Side-chain swaps in a nanobody against a bacterial adenylyltransferase

The target was a probable nicotinate-nucleotide adenylyltransferase from Bacillales.

Target sequence: MKRVGLMGGTFDPIHIGHLLAAETAREQCGLDEVWFIPSRTPPLKSGAPSASGEDRLEMVRLAIAGQPAFKALDLELRRPGISYSIDTVHELSARCPGCSFAYIIGGDRVNDLPRWHRIDELAASVAFIGVARPGHPVDIGSLPESLRGRVRIIPMPQLDISSSAIRALRREGRSVRYLVPDGVHDFIVRKGLYGS

Starting nanobody, numbered sequentially rather than by an antibody scheme: QVQLQESGGGLVQAGGSLRLSCAAAGRTSSILYMGWFRQAPGKEREFVGTMFFRSGTTYYADSVKGRFIISRDNAKNTVYLQMNSLKPEDTAVYYCAAKVNTGVFFEFELYWGQGTQVTVSS

Folding the sequences together gives this model.
């Protein structure tokens, strides 16, 4: 079975923190590949993403170009409306029977798992990898029993990088170089993203 | 362990129908989904359709959507593939597959049947 990590998110934009989380999970959990899946509509956030789905997907492709184990998929962007993780897993499982899937999520999102659409069915079908900073403990014990055996927490280096901070820097006319890969930086500047 | 046994293959004229069945035996309580794949001579095995056991949700390849229907017996670990409006391009060996959750973190198993030949003559 091919072991595949799923990295969901808005990626508005993708940044070094996303790449480090994915690479840490790939290495520490023995993943063969990591698939980045930009969302059309953020499920728990207010407002639409600032960059278009097409631009966010292109930035993901630029960000991962140097890592052959990383792939970008457009399946959630092709769907109308909100994509739930269960729908994504069902489609991917059908298309890749030889694949086993694990979602890679921030450790701060692990306690949100019980609110995911059809989480009991999803947890039977995939594993979850929570990437957490050492000073930010994750309380797995508060999760339902059906989730506890499906979640593994791994440490990652502490980075204080967020897409919202990057967007704020752009609005202020400040550099975002080295918060994102060079290809993403150049794309943001060329397209005039986030600056207006 | 899960054992899969396909049946129902054969020769059919273009435009005709066939119904395949796949029975699962053994440790079937952990089956996540059962599905159908096919392999034409000289080609790789390709996805046909899948049914997830908990929800009954089905997924189909674009090439068969609207023509093929997966169903399940309510009380049994048997899935069916109703193949309608068959075309010569549907000629292949059809394989049943079952995916099983082992209960160990990030550990799943995939089981295959032996396959059944479907031949669609023009």

All structures and changes in binding described here were computed, not measured.

Round 1. The swap F106L changed a CDR3 residue that lay against target L31 and the strand residues R3, S100, F101, A102 and A127. The variant was predicted to associate with the target far more readily than the starting design, and it became the parent. Leucine kept all those partners except L31, while binder L32, F47 and T50 picked up contacts elsewhere. A smaller, flexible hydrophobic side chain probably let the nanobody settle more comfortably against the strands.

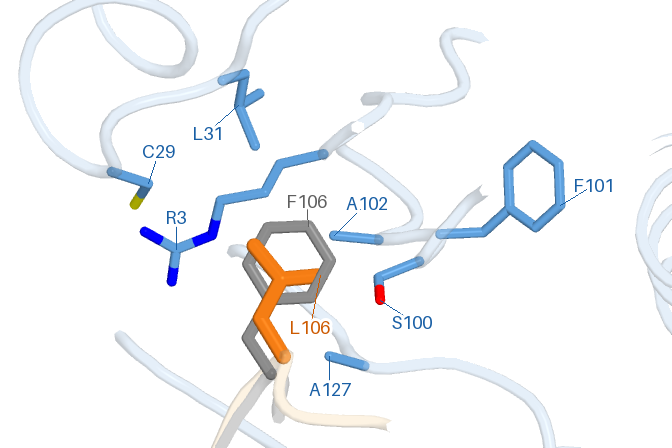
F106L, with the old side chain in gray, the new one in orange, and target residues including R3, S100, F101, A102 and A127 in blue. The close-ups each come from a single predicted structure, whose polar contacts are dashed; the text counts only contacts that most of the models share.

Round 2. Next came L106Y, replacing the leucine nestled against those same target strands. Binding dropped sharply, per the model, and the parent kept leucine. Tyrosine reached target R3, L31 and A102 but lost S100, F101 and A127, and binder V104 lost its backbone hydrogen bond to target R150. A rigid ring tipped with a hydroxyl was probably too long and polar for this spot.

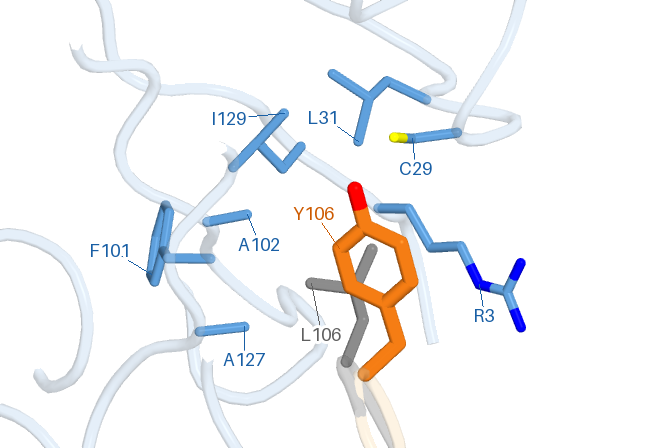
L106Y among target R3, L31, F101, A102 and A127.

Round 3. In CDR1, Y33H replaced a tyrosine that rested on target helix residue S93 and hydrogen-bonded to its backbone. The swap rendered the nanobody more potent at binding in the prediction and was carried forward. Histidine hydrogen-bonded to S93 itself, and binder K99 traded a bond to the backbone of target P97 for one to S93, while also packing against P97. The shorter ring may have allowed both binder residues to gather around the serine.

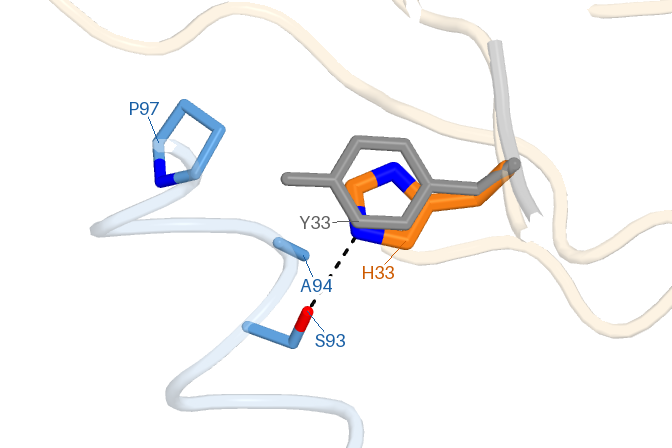
Y33H beside target S93, A94 and P97.

Round 4. F105M altered a CDR3 ring that sat on target A127, I129, R150 and R152. The computed verdict was greatly reduced binding, so phenylalanine stayed. Methionine held only A127 and R152, and binder N101 and V104 lost their hydrogen bonds to target R150. Hydrophobicity alone seemed insufficient, perhaps because a thin chain could not cover the surface as a flat ring did.

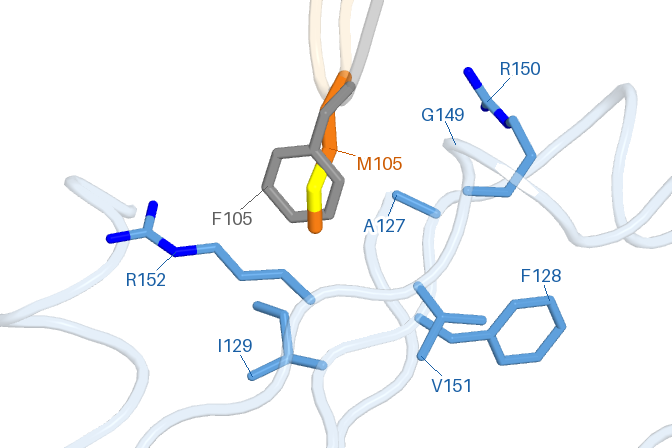
F105M near target A127, I129, R150 and R152.

Round 5. Consider L32F, at a CDR1 leucine touching target helix residues A124 and S125. Predicted affinity was lowered relative to the parent, and the swap was dropped. Phenylalanine found no additional partners. Binder R54 gained a salt bridge to target D120, but binder H33 and K99 both lost their hydrogen bonds to target S93, suggesting that the extra bulk nudged the neighbors out of position.

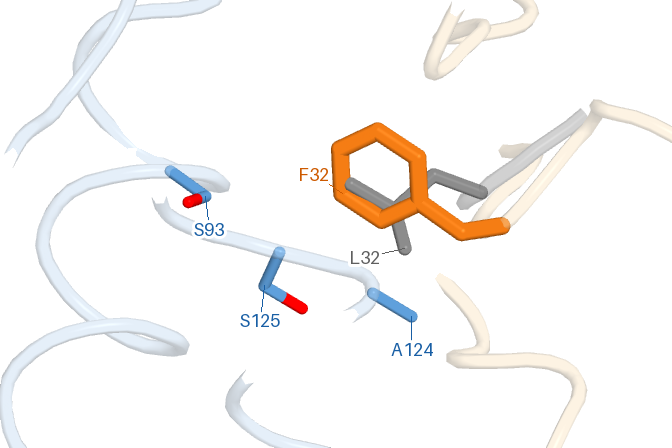
L32F beside target S93, A124 and S125.

Round 6. F108E put an acid in place of a CDR3 ring that leaned on target S100 and S125. In the computational screen, it was predicted to weaken binding greatly, and the parent stood. Glutamate only grazed target M1, S100, S125 and R150, and framework residue F47 of the binder lost touch with target R95. The carboxylate probably gave up the ring's packing without finding a firm charged partner.

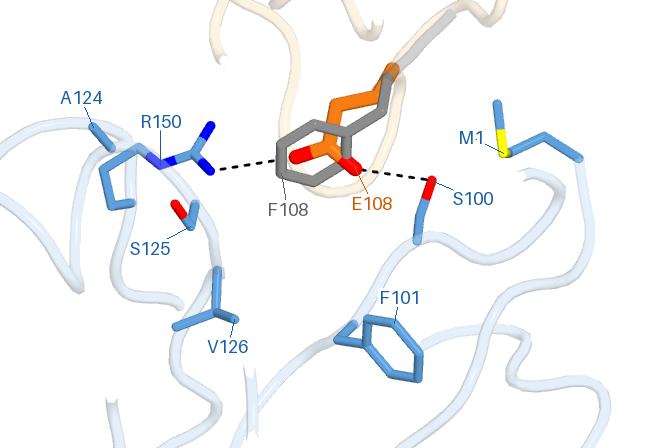
F108E with target M1, S100, S125 and R150.

Round 7. K99Q replaced the CDR3 lysine that packed against target P97 and hydrogen-bonded to target S93 and the backbone of C99. This variant was modelled as associating far less readily than the parent and was set aside. Glutamine retained only the C99 bond, and binder H33 also let go of S93. Lysine's length and charged tip were likely needed to serve the target's helix and the following loop together.

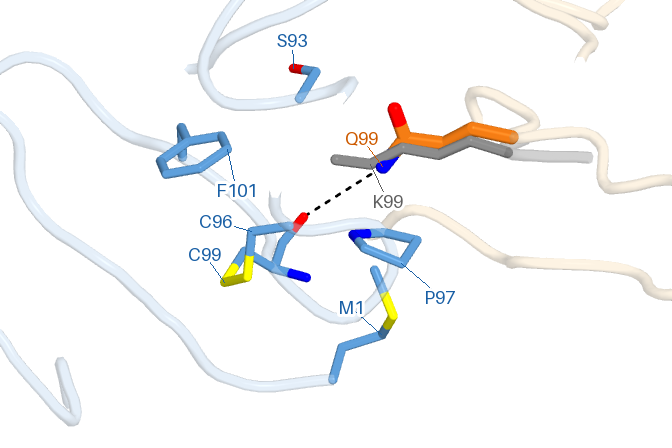
K99Q near target S93, P97 and C99.

Round 8. F105E was tried on the ring covering target A127, I129, R150 and R152. Binding fell steeply, per the model, and the parent was retained. No reliable placement of the nanobody emerged, so the new contacts were unknown. An acid might seem a natural match for nearby arginines, but their flat ends and hydrocarbon stems can also cradle a ring, which may have mattered more here.

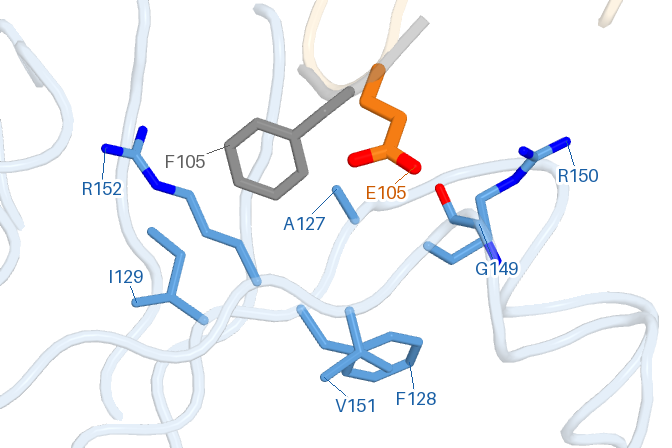
F105E with target A127, I129, R150 and R152.

Round 9. H33Q exchanged the CDR1 histidine that touched and hydrogen-bonded to target S93. It rendered the nanobody less potent at binding in the calculation, so histidine remained. Glutamine scarcely reached S93, and binder K99 lost its bond to that serine and its packing on target P97. Although glutamine can form hydrogen bonds too, a compact, rigid ring probably presented its polar atoms more precisely.

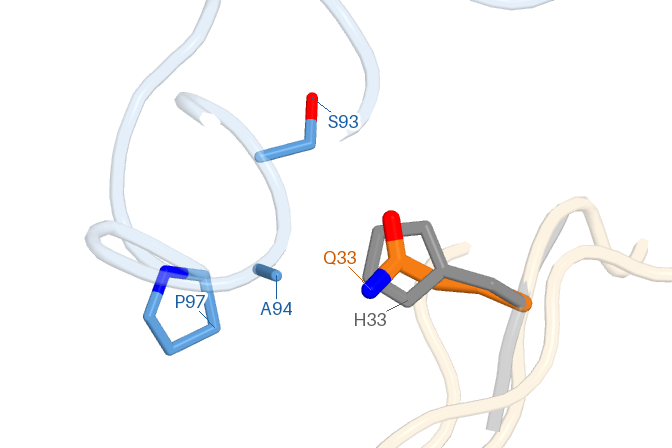
H33Q beside target S93, A94 and P97.

Round 10. R54L removed a CDR2 arginine lying against the acidic target helix residues D120 and E121. The predicted verdict was essentially unchanged binding, and the parent kept arginine. Leucine still touched E121, and binder F52 gained contact with target S93. The positive charge apparently contributed little, a reminder that opposite charges can be neighbors without forming a useful salt bridge.

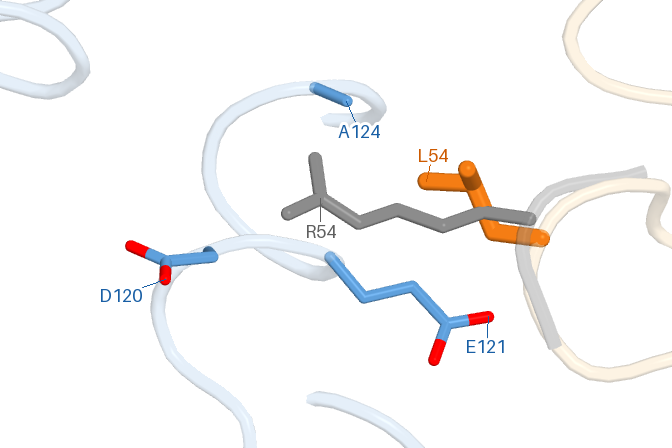
R54L near target D120, E121 and A124.

Round 11. Consider F105D, again at the CDR3 ring resting on target A127, I129, R150 and R152. Computed affinity was lowered far below that of the parent, which stayed in place. As with glutamate, the complex could not be modelled with confidence, leaving no contacts to interpret. Both acids were plausibly too small and too strongly hydrated to substitute for an aromatic surface.

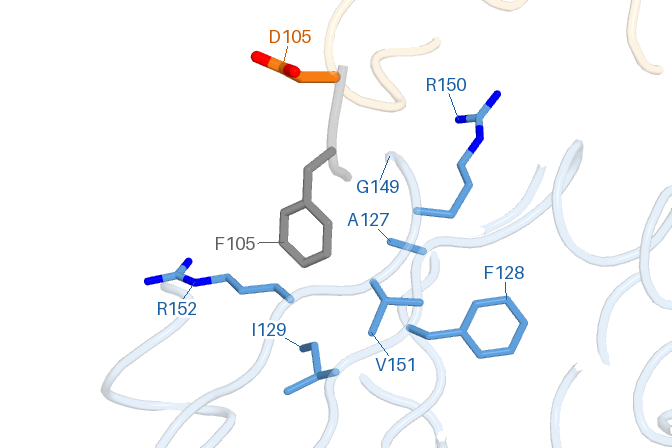
F105D with target A127, I129, R150 and R152.

Round 12. F52Y added a hydroxyl to the CDR2 ring packed against target helix residue H90. In the screen, the swap was predicted to leave binding about the same, and it was not adopted. Tyrosine preserved the packing and hydrogen-bonded to the H90 backbone. That bond may merely have repaid the cost of taking the hydroxyl out of water.

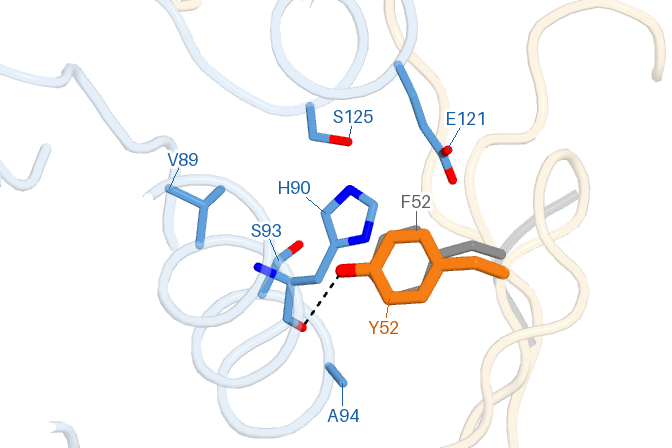
F52Y beside target H90, S93 and A94.

Round 13. Y59R changed a CDR2 tyrosine spanning target H90, E91 and A94 along a helix. The variant was expected to associate less readily than the parent and was discarded. Arginine kept H90 and E91 and hydrogen-bonded to the backbone of target D87, but both it and binder T50 lost contact with A94. The ring's broad fit along the helix seemed worth more than the added polar bond.

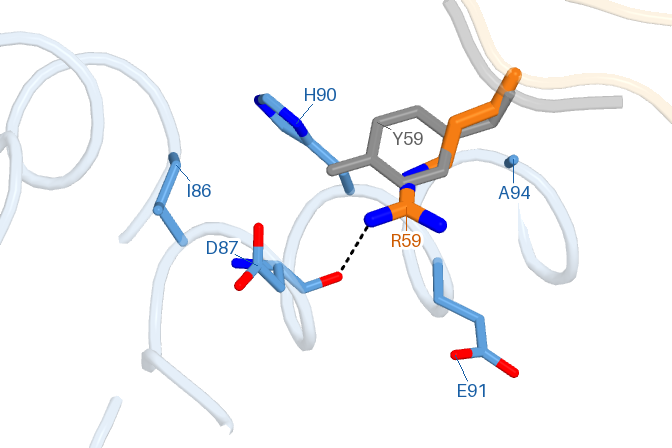
Y59R near target D87, H90, E91 and A94.

Round 14. F105W was tried at the phenylalanine packed on target A127, I129, R150 and R152. Binding rose, per the model, and this design became the parent. Tryptophan kept those partners, extended to target C29 and V151, and hydrogen-bonded to the backbones of target F128 and R150, although binder N101 lost its bond to R150. The site appeared to reward a broad aromatic face, consistent with the losses predicted for methionine and the acids.

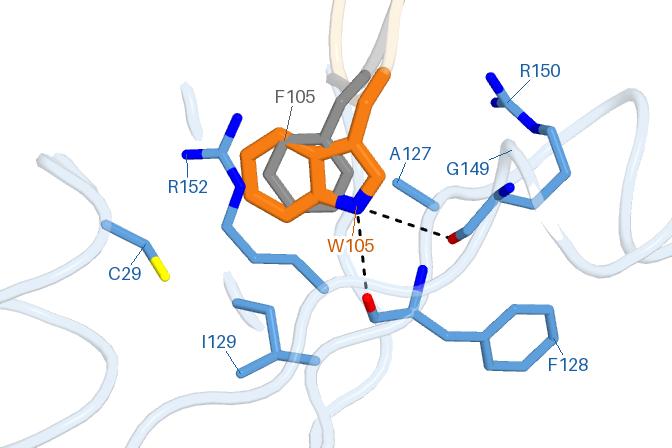
F105W among target C29, A127, F128, I129, R150 and R152.

Round 15. F52K placed a positive charge where the CDR2 ring met target H90. It rendered the nanobody far less potent at binding in the prediction, and the parent was kept. Lysine still touched H90 and formed a salt bridge with target E121, but binder R54 lost its contacts with target D120 and E121, and binder H33 its bond to target S93. Lysine may have displaced the arginine while forfeiting the ring packing that phenylalanine and tyrosine shared.

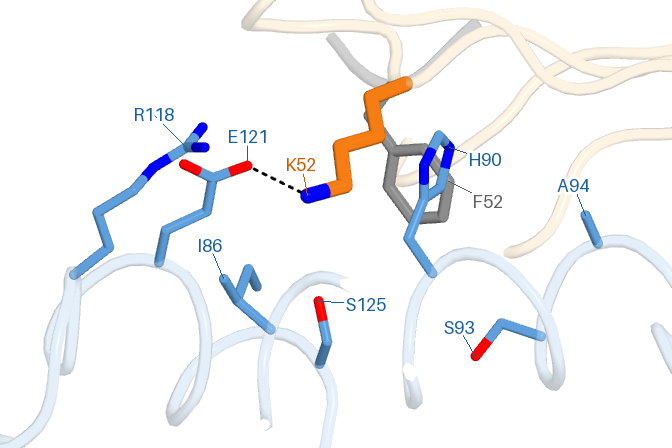
F52K near target H90, S93 and E121.

The best design came from round 14 and combined F106L, Y33H and F105W. It was predicted to bind far better than the starting nanobody, with a confidently modelled interface.

Final sequence: QVQLQESGGGLVQAGGSLRLSCAAAGRTSSILHMGWFRQAPGKEREFVGTMFFRSGTTYYADSVKGRFIISRDNAKNTVYLQMNSLKPEDTAVYYCAAKVNTGVWLEFELYWGQGTQVTVSS

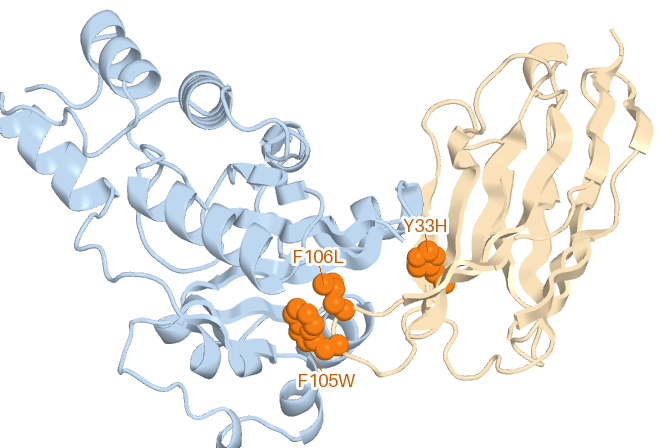
The whole final complex, with the target in pale blue, the binder in pale orange, and the side chains changed by Y33H, F105W and F106L as orange spheres.

Against the target's strands, the predictions favored a closely fitted, hydrophobic CDR3: a large aromatic at binder position 105, best of all tryptophan, followed by leucine at 106 and phenylalanine at 108. Around target S93, they favored binder histidine at 33 and lysine at 99, with leucine at 32 alongside. Along the helix bearing target H90, they favored aromatic rings at binder positions 52 and 59, while position 54 accepted arginine or leucine.

The changes to avoid, by these predictions, were extra bulk at binder positions 32 and 106, glutamine at 33 or 99, and methionine at 105. Above all, replacing an interface ring with a charged side chain lowered predicted binding wherever it was tried, even when a salt bridge formed.